Shaping an antibody interface on a YqaJ domain

The surface covered by this antibody consists of two stretches of the target: a pair of strands joined by a short loop, and a strand further along the sequence. Both mix hydrophobic and charged side chains. The target is a YqaJ viral recombinase domain-containing protein from Ostreidae, possibly just one domain of it. All structures and binding effects here come from calculation, not experiment.

Target: MQAYNIQPEILEVKCPYSAKDKTIAEAVETIADFCLEIQEFCGERTYKLKENHPYYDQVQGQLFVSNKLACDFVVWTPKDFVIVRIPQDIVWQSNISVLTDFYFHKCVPHLQQ

Starting Fv: VH: EVQLVESGGGLVQPKGSLKLSCAASGFVFLVHSMNWVRQAPGKGLEWVARIRNFRKNYVTYYADSVKDRFTISRDDSQSMLYLQMNNLKTEDTAMYYCVRIIGGYWGQGTSVTVSS VL: DIQMTQSPASLSASVGETVTITCRASGNIKNYLAWFQQKQGKSPQLLVYNANKLADGVPSRFSGSGSGTQYSLKINSLQPEDFGSYYCQHGYGKSHTFGGGTKLEIK

Folding the sequences together gives this model.
């Protein structure tokens, strides 16, 4: 008998060596290609994973193949850490459909020749 | 999706006590400051209390109107926010909202009526 | 604590008009100001944060402005769905107090 227990999120932890001696806020300020950006909201600070960073594609790929709805994305240093929830991106997933359609309409007929 | 669901409201007599709860889901509760905001019938919004996250050692702040009577607390393992209300007064009658300020997320509220 | 003085307390306007609501803080709040819309019987909805940033999904006819102690919400070309109550809230320091509210009614 299969168990039907679907968890809505995955966990991903990054420990970037370039930030080992920094807080996350310091890393955002001083490391040019750091994966997070800071957003202030009425005196409160929040973090967001940059959508143009390769970690975003990694997270969305993992969500797609695992059939999960969100990722709790942790960036950790010895000085502190942050957790960012990243939901599945339906627009990003449409890229998979485009690539799949390309493969079956363009590549497969060529391979059978 | 972010959800905040309040409960524990009801009718209570003056000088009584009541504990409100808020169940949070859809976000990482432990890294957020949380708030209670109330609205008396036909009146405006009144901020009640704030509790910071574990990094700020759960520091709490209160509006003067409720200080020393109300206690805000949280349970990060269960993603729960609480408001213990003691020595209730008729002017505490309101809809009480659980609020995450970042992103502007509000629950639907729980009603508290303080009357003899 | 910083006190918020919101004006006007009520406002009547017609569809298509432009209106402005103001908030004055008793001290500098460094643009940590939000604007909320509340329809009767509903929870408030965020319109503007950090004084001038539109929240996701909010129509561009809404705009926020101001700095220091004086802030405004402007609604261009009023639509029927814009009638309701509006509140400012500061996020500076310990307390996060609200303005007294503005009831926007159809003329």
């Amino acid at each position: 008998m299969q168990a039907y227990n679907i968890q809505p999120e995955i966990l991903e932890v990054k420990c970037p060596y370039s930030a080992k001696d920094k807080t996350i806020a310091e890393a955002v300020e001083t490391i040019a290609d750091f994966c997070l950006e800071i957003q202030e909201f009425c005196g409160e600070r929040t973090y967001k994973l940059k959508e143009n960073h390769p970690y975003y594609d990694q997270v969305q790929g993992q969500l797609f193949v695992s059939n999960k709805l969100a990722c709790d994305f942790v960036v950790w240093t010895p000085k502190d850490f942050v957790i960012v929830r990243i939901p599945q991106d339906i627009v990003w997933q449409s890229n998979i459909s485009v690539l799949t359609d390309f493969y079956f309409h363009k590549c497969v007929p060529h391979l059978q020749q | 999706e972010v959800q905040l669901v309040e409960s524990g409201g009801g009718l209570v007599q003056p000088k009584g006590s009541l504990k409100l709860s808020c169940a949070a889901s859809g976000f990482v509760f432990l890294v957020h400051s949380m708030n209670w905001v109330r609205q008396a019938p036909g009146k405006g919004l009144e901020w009640v209390a704030r509790i910071r996250n574990f990094r700020k050692n759960y520091v709490t702040y209160y509006a003067d109107s409720v200080k020393d009577r109300f206690t805000i607390s949280r349970d990060d393992s269960q993603s729960m926010l609480y408001l213990q209300m003691n020595n209730l007064k008729t002017e505490d009658t309101a809809m009480y909202y659980c609020v995450r300020i970042i992103g502007g997320y509000w629950g639907q509220g729980t009603s508290v009526t303080v009357s003899s | 604590d910083i006190q918020m003085t919101q004006s006007p307390a009520s406002l009547s306007a017609s569809v298509g008009e432009t209106v402005t609501i103001t908030c004055r803080a008793s001290g500098n709040i460094k643009n940590y100001l939000a604007w909320f819309q509340q329809k009767q019987g509903k929870s408030p909805q965020l319109l503007v944060y950090n004084a001038n940033k539109l929240a996701d999904g909010v129509p561009s006819r809404f705009s926020g402005s101001g700095s220091g102690t004086q802030y405004s919400l402007k609604i261009n070309s009023l639509q029927p769905e814009d009638f309701g109550s509006y509140y400012c809230q500061h996020g500076y320091g310990k307390s996060h107090t609200f303005g007294g509210g503005t009831k926007l009614e159809i003329k």

H: and L: mark the antibody's heavy and light chains, each numbered sequentially, and residues without a prefix belong to the target. Every trial is compared with the parent sequence, the best design so far.

Trial 1 is H:Val31Phe/H:Gly104Ser/L:Tyr32Ser. The valine grazes Ile83 and the glycine grazes Phe41, while the tyrosine hydrogen-bonds to Glu40 and lies against Cys42 and Gly43. Computed binding goes down. The complex cannot be placed reliably, so new contacts are unknown. Losing the ring over the loop may matter, but any of the three replacements could be responsible.

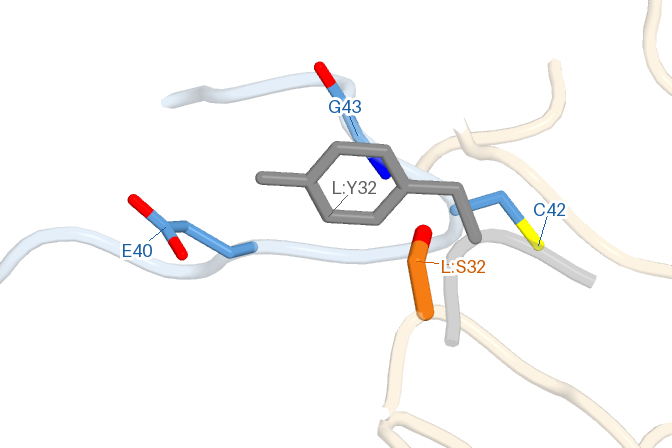
L:Tyr32Ser beside Glu40, Cys42 and Gly43, with the old side chain gray, the new one orange and the target's residues blue. Throughout, dashed lines are the polar contacts of just the one model drawn; only those that persist from model to model count as bonds in the text.

Trial 2 makes H:Arg50His/H:Gly103Leu/L:Asn50Trp. The arginine forms a salt bridge with Glu44, the glycine skims Phe41, and the asparagine hydrogen-bonds to the backbone of Glu40 and Cys42. The result is a large predicted loss, with no dependable binding arrangement. Removing polar partners while adding bulk is a plausible, if collective, cause.

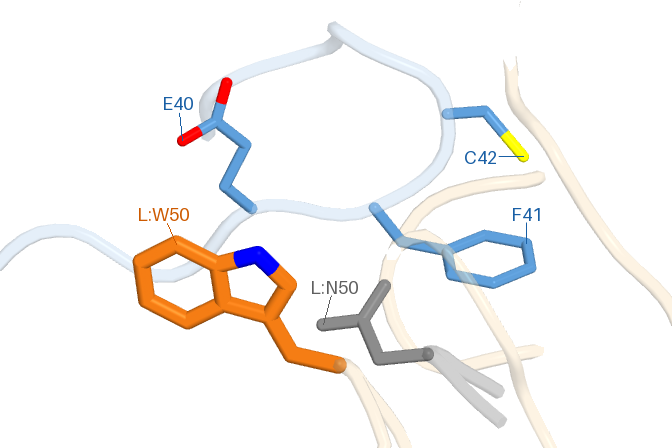
L:Asn50Trp with Glu40, Phe41 and Cys42.

Trial 3 tests L:Gly91Arg in CDR-L3, where the glycine only brushes Cys42 and Gly43. Computed binding falls sharply, and the docking becomes uncertain. A long, charged side chain probably fits poorly against this uncharged part of the loop.

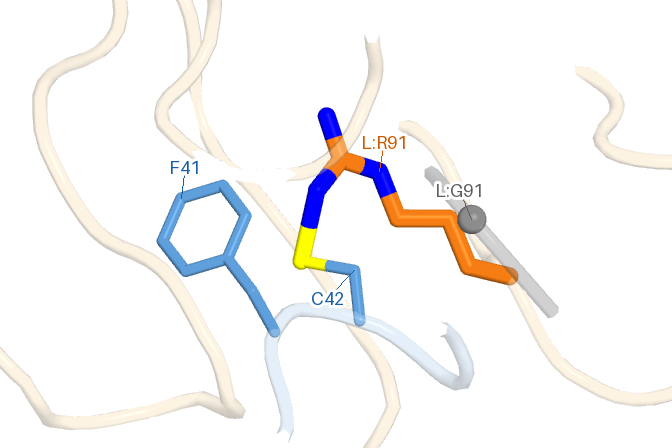
L:Gly91Arg with Phe41 and Cys42.

Trial 4 is H:Arg55Lys in CDR-H2. The arginine rests against Asp80 and hydrogen-bonds to the Phe81 backbone. The modelled interface improves. Lysine keeps that hydrogen bond and forms a salt bridge with Asp80, and elsewhere the H:Gly26 backbone gains a hydrogen bond to Arg85. The compact amino group may reach both partners more easily than arginine's broad tip. This replacement enters the parent sequence.

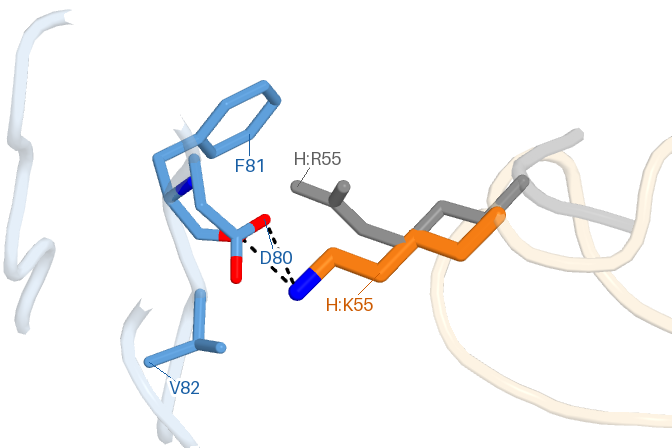
H:Arg55Lys with Asp80, Phe81 and Val82.

Trial 5 combines H:Ser33Ile/H:Phe54Thr/L:Tyr32Phe. In the parent sequence the serine lightly contacts Glu44, the phenylalanine leans on Phe81, and the tyrosine covers Cys42 and Gly43. Together these replacements are expected to hurt badly, and no trustworthy complex emerges. Lost aromatic packing and a greasy side chain beside Glu44 are both suspects.

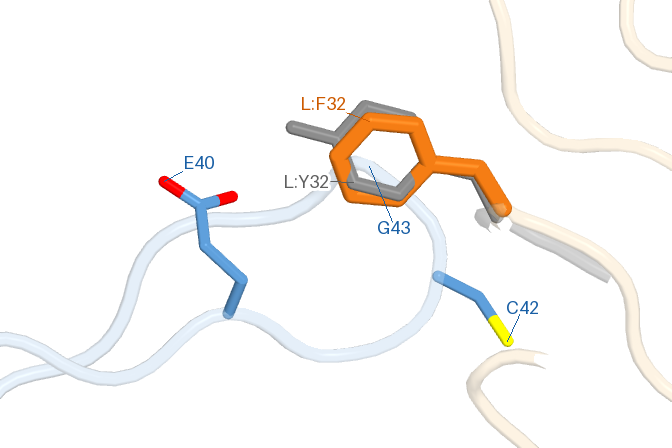
L:Tyr32Phe, laid onto the earlier design's pose, with Glu40, Cys42 and Gly43.

Trial 6 introduces H:Val31Thr/H:Gly103Val/L:Tyr49Leu. Here the valine sits against Ile83, the glycine skims Phe41, and the framework tyrosine presses on Phe41. The modelled interface deteriorates markedly. Leucine still meets Phe41, but threonine only grazes Ile83 and the new valine has no lasting contact. H:Arg52 gains a salt bridge to Glu44 and L:Tyr32 a hydrogen bond to Glu40, while H:Gly26 loses its bond to Arg85. The polar gains apparently cannot offset poorer hydrophobic packing.

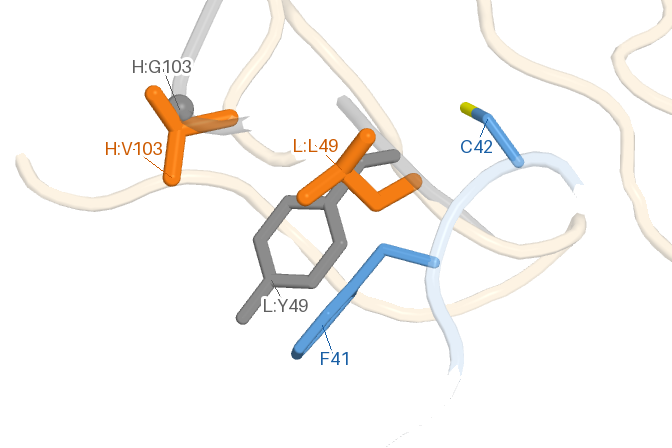
L:Tyr49Leu and H:Gly103Val with Phe41 and Cys42.

Trial 7 places L:Gly91Phe at the glycine that brushes Cys42 and Gly43. This is a predicted gain. The ring settles against Cys42, probably filling space that glycine leaves empty with a nonpolar surface suited to the sulfur. The parent sequence now carries H:Lys55 and L:Phe91.

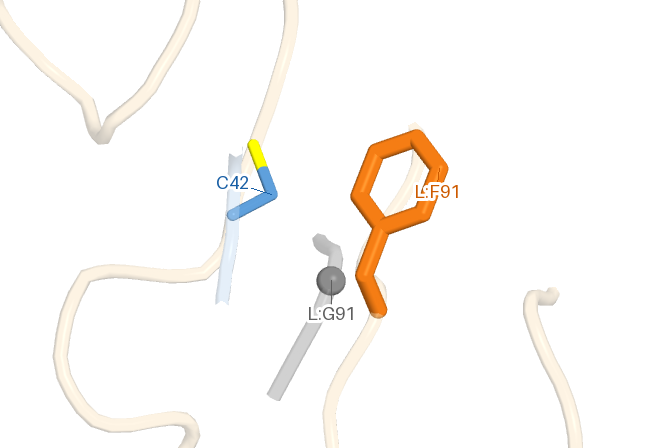
L:Gly91Phe with Cys42.

Trial 8 is L:Tyr32Arg, at the CDR-L1 ring covering Cys42 and Gly43. Computed binding holds about level, and the tyrosine stays. Arginine covers the same residues, suggesting that its long chain and flat tip can stand in for a ring.

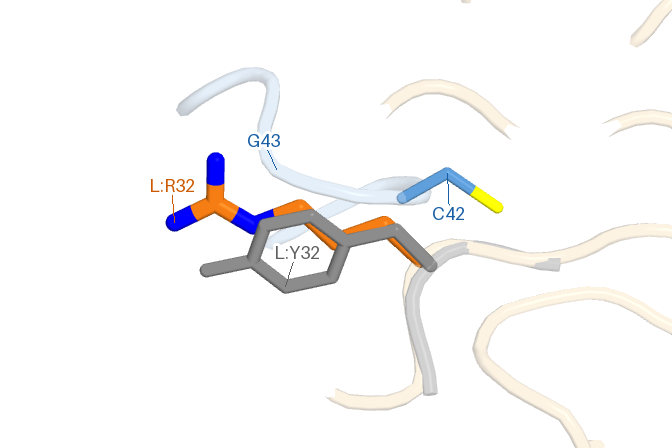
L:Tyr32Arg with Cys42 and Gly43.

Trial 9, L:Phe91Tyr, adds a hydroxyl to the ring that contacts Cys42. A large predicted loss follows, and the complex is no longer well defined. The hydroxyl may lack room or a hydrogen-bond partner. Taken with the arginine result, this suggests a snug, nonpolar site.

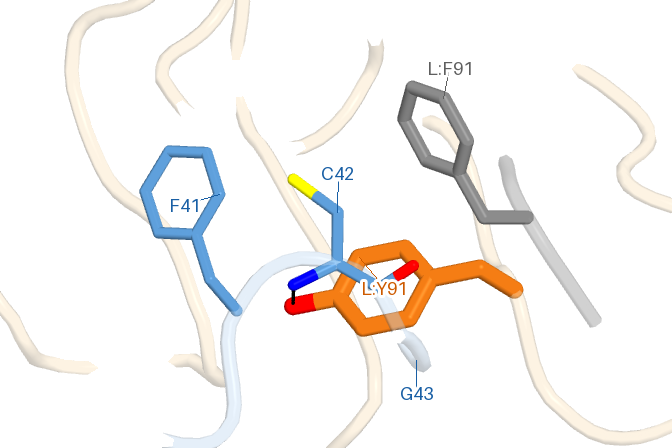
L:Phe91Tyr with Phe41, Cys42 and Gly43.

Trial 10 rewrites part of CDR-H1 with H:Leu30Met/H:Val31Met/H:His32Asp. The leucine and valine now make only slight contact with Ile83, and the histidine has no persistent partner on the target. Computed binding goes up. H:Met30 reaches Phe81, H:Met31 lies along Val82 and Ile83, and the aspartate remains unengaged. Flexible methionines plausibly follow this hydrophobic strand better than branched residues, though no replacement is tested alone. All three are carried forward.

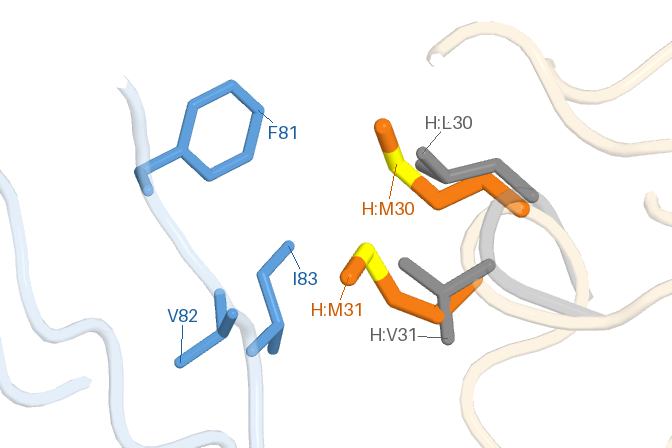
H:Val31Met and H:Leu30Met with Phe81, Val82 and Ile83.

Trial 11, L:Tyr49Phe, removes the hydroxyl from the framework ring against Phe41. The modelled interface is essentially unchanged, and the tyrosine is retained. Phenylalanine keeps the contact, so the hydroxyl seems to contribute little.

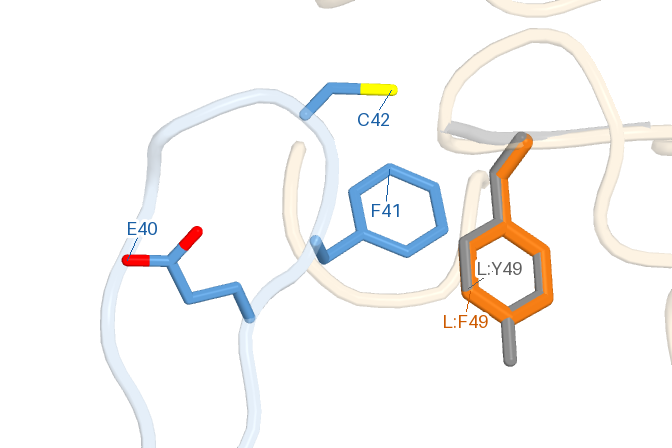
L:Tyr49Phe with Glu40, Phe41 and Cys42.

Trial 12 makes H:Lys55Phe, replacing the lysine that pairs with Asp80 and the Phe81 backbone. The replacement is expected to hurt. The new ring lies against Phe81 but can form neither the salt bridge nor the hydrogen bond, and that packing appears to be a poor exchange.

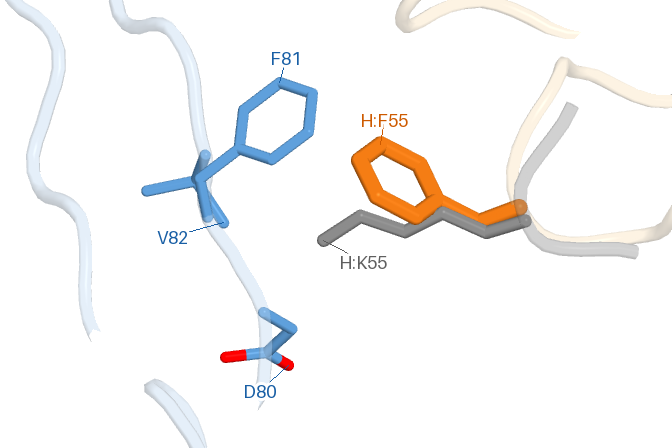
H:Lys55Phe with Asp80, Phe81 and Val82.

Trial 13 is H:Phe27Glu, at a CDR-H1 residue in glancing contact with Arg85. Computed binding goes down. Glutamate also just grazes Arg85, forming no salt bridge despite the opposite charge. The contacts do not explain the loss, though the ring may support the shape of its own loop.

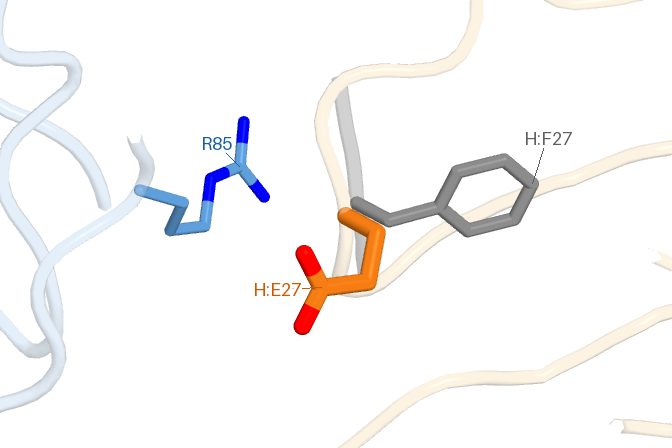
H:Phe27Glu with Arg85.

Trial 14 brings together H:Ser33Thr/H:Arg52Ser/H:Gly103Pro. The serine and arginine lightly touch Glu44, and the glycine skims Phe41. The modelled interface deteriorates. Proline nestles against Phe41 and threonine stays marginal at Glu44, but H:Ser52 loses contact and the salt bridge from H:Arg50 to Glu44 disappears. Weaker charge pairing may contribute, although the replacements cannot be judged separately.

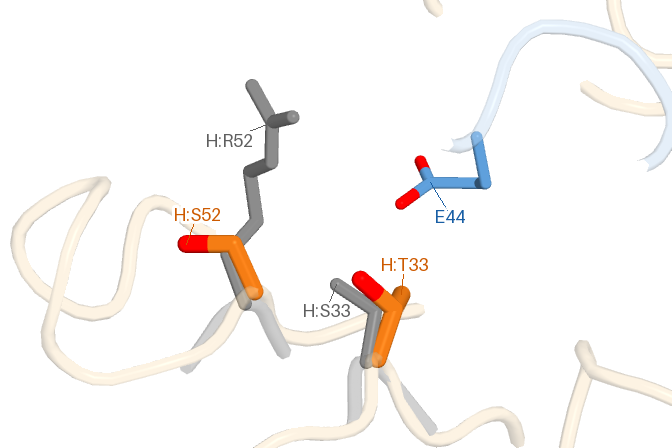
H:Ser33Thr and H:Arg52Ser with Glu44.

Trial 15 tests L:Leu33Phe, where the CDR-L1 leucine is at the fringe of Cys42. There is no clear predicted gain or loss, and the leucine stays. Phenylalanine is equally peripheral. The salt bridge from H:Arg50 to Glu44 vanishes here too, so its loss need not be costly by itself.

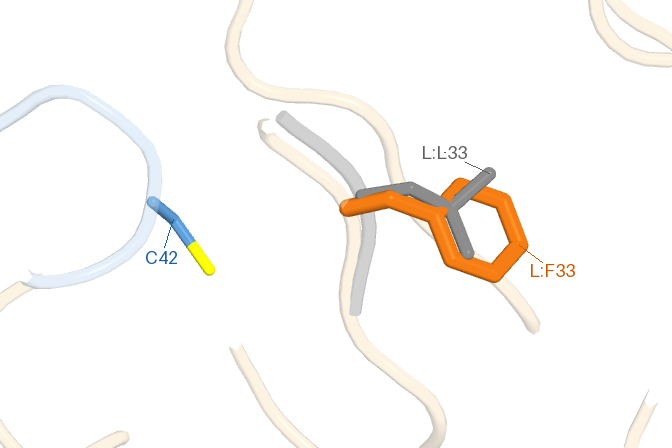
L:Leu33Phe with Cys42.

The best design overall is the one from trial 10, carrying H:Leu30Met/H:Val31Met/H:His32Asp/H:Arg55Lys/L:Gly91Phe. Its interface is confidently modelled, and its computed binding is far better than that of the starting antibody.

Final Fv: VH: EVQLVESGGGLVQPKGSLKLSCAASGFVFMMDSMNWVRQAPGKGLEWVARIRNFKKNYVTYYADSVKDRFTISRDDSQSMLYLQMNNLKTEDTAMYYCVRIIGGYWGQGTSVTVSS VL: DIQMTQSPASLSASVGETVTITCRASGNIKNYLAWFQQKQGKSPQLLVYNANKLADGVPSRFSGSGSGTQYSLKINSLQPEDFGSYYCQHFYGKSHTFGGGTKLEIK

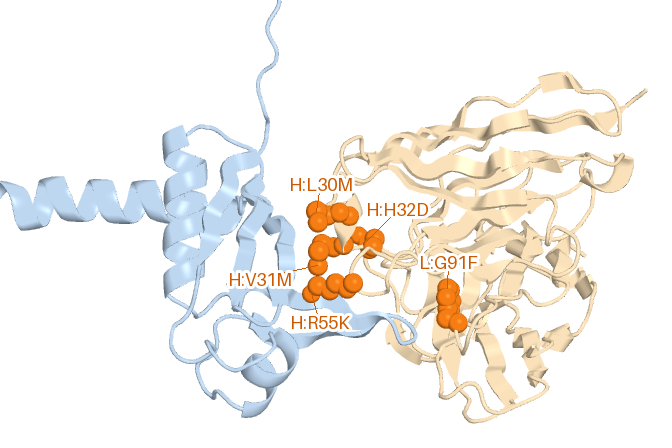
The whole final complex, with the target pale blue, the binder pale orange and side chains that differ from the start as orange spheres.

The predictions favor hydrophobic cover on both stretches of this target. Phe41 is met by H:Ile102, L:Leu46 and a ring at L:49, either tyrosine or phenylalanine. Cys42 favors phenylalanine at L:91, and the loop accepts tyrosine or arginine at L:32. Along Phe81, Val82 and Ile83, the favored design uses H:Phe54, H:Val28 and flexible methionines at H:30 and H:31.

Among polar contacts, the clearest preference is for lysine at H:55, serving both Asp80 and the Phe81 backbone. The best design also keeps L:Asn50 on the backbone of Glu40 and Cys42, and H:Arg50 opposite Glu44, though neither is replaced on its own.

The predictions argue against arginine or tyrosine at L:91, phenylalanine at H:55 and glutamate at H:27. Replacing H:Gly103 or H:Gly104 also calls for caution, since every combination that does so is a predicted loss, even though the glycines' own share remains unknown.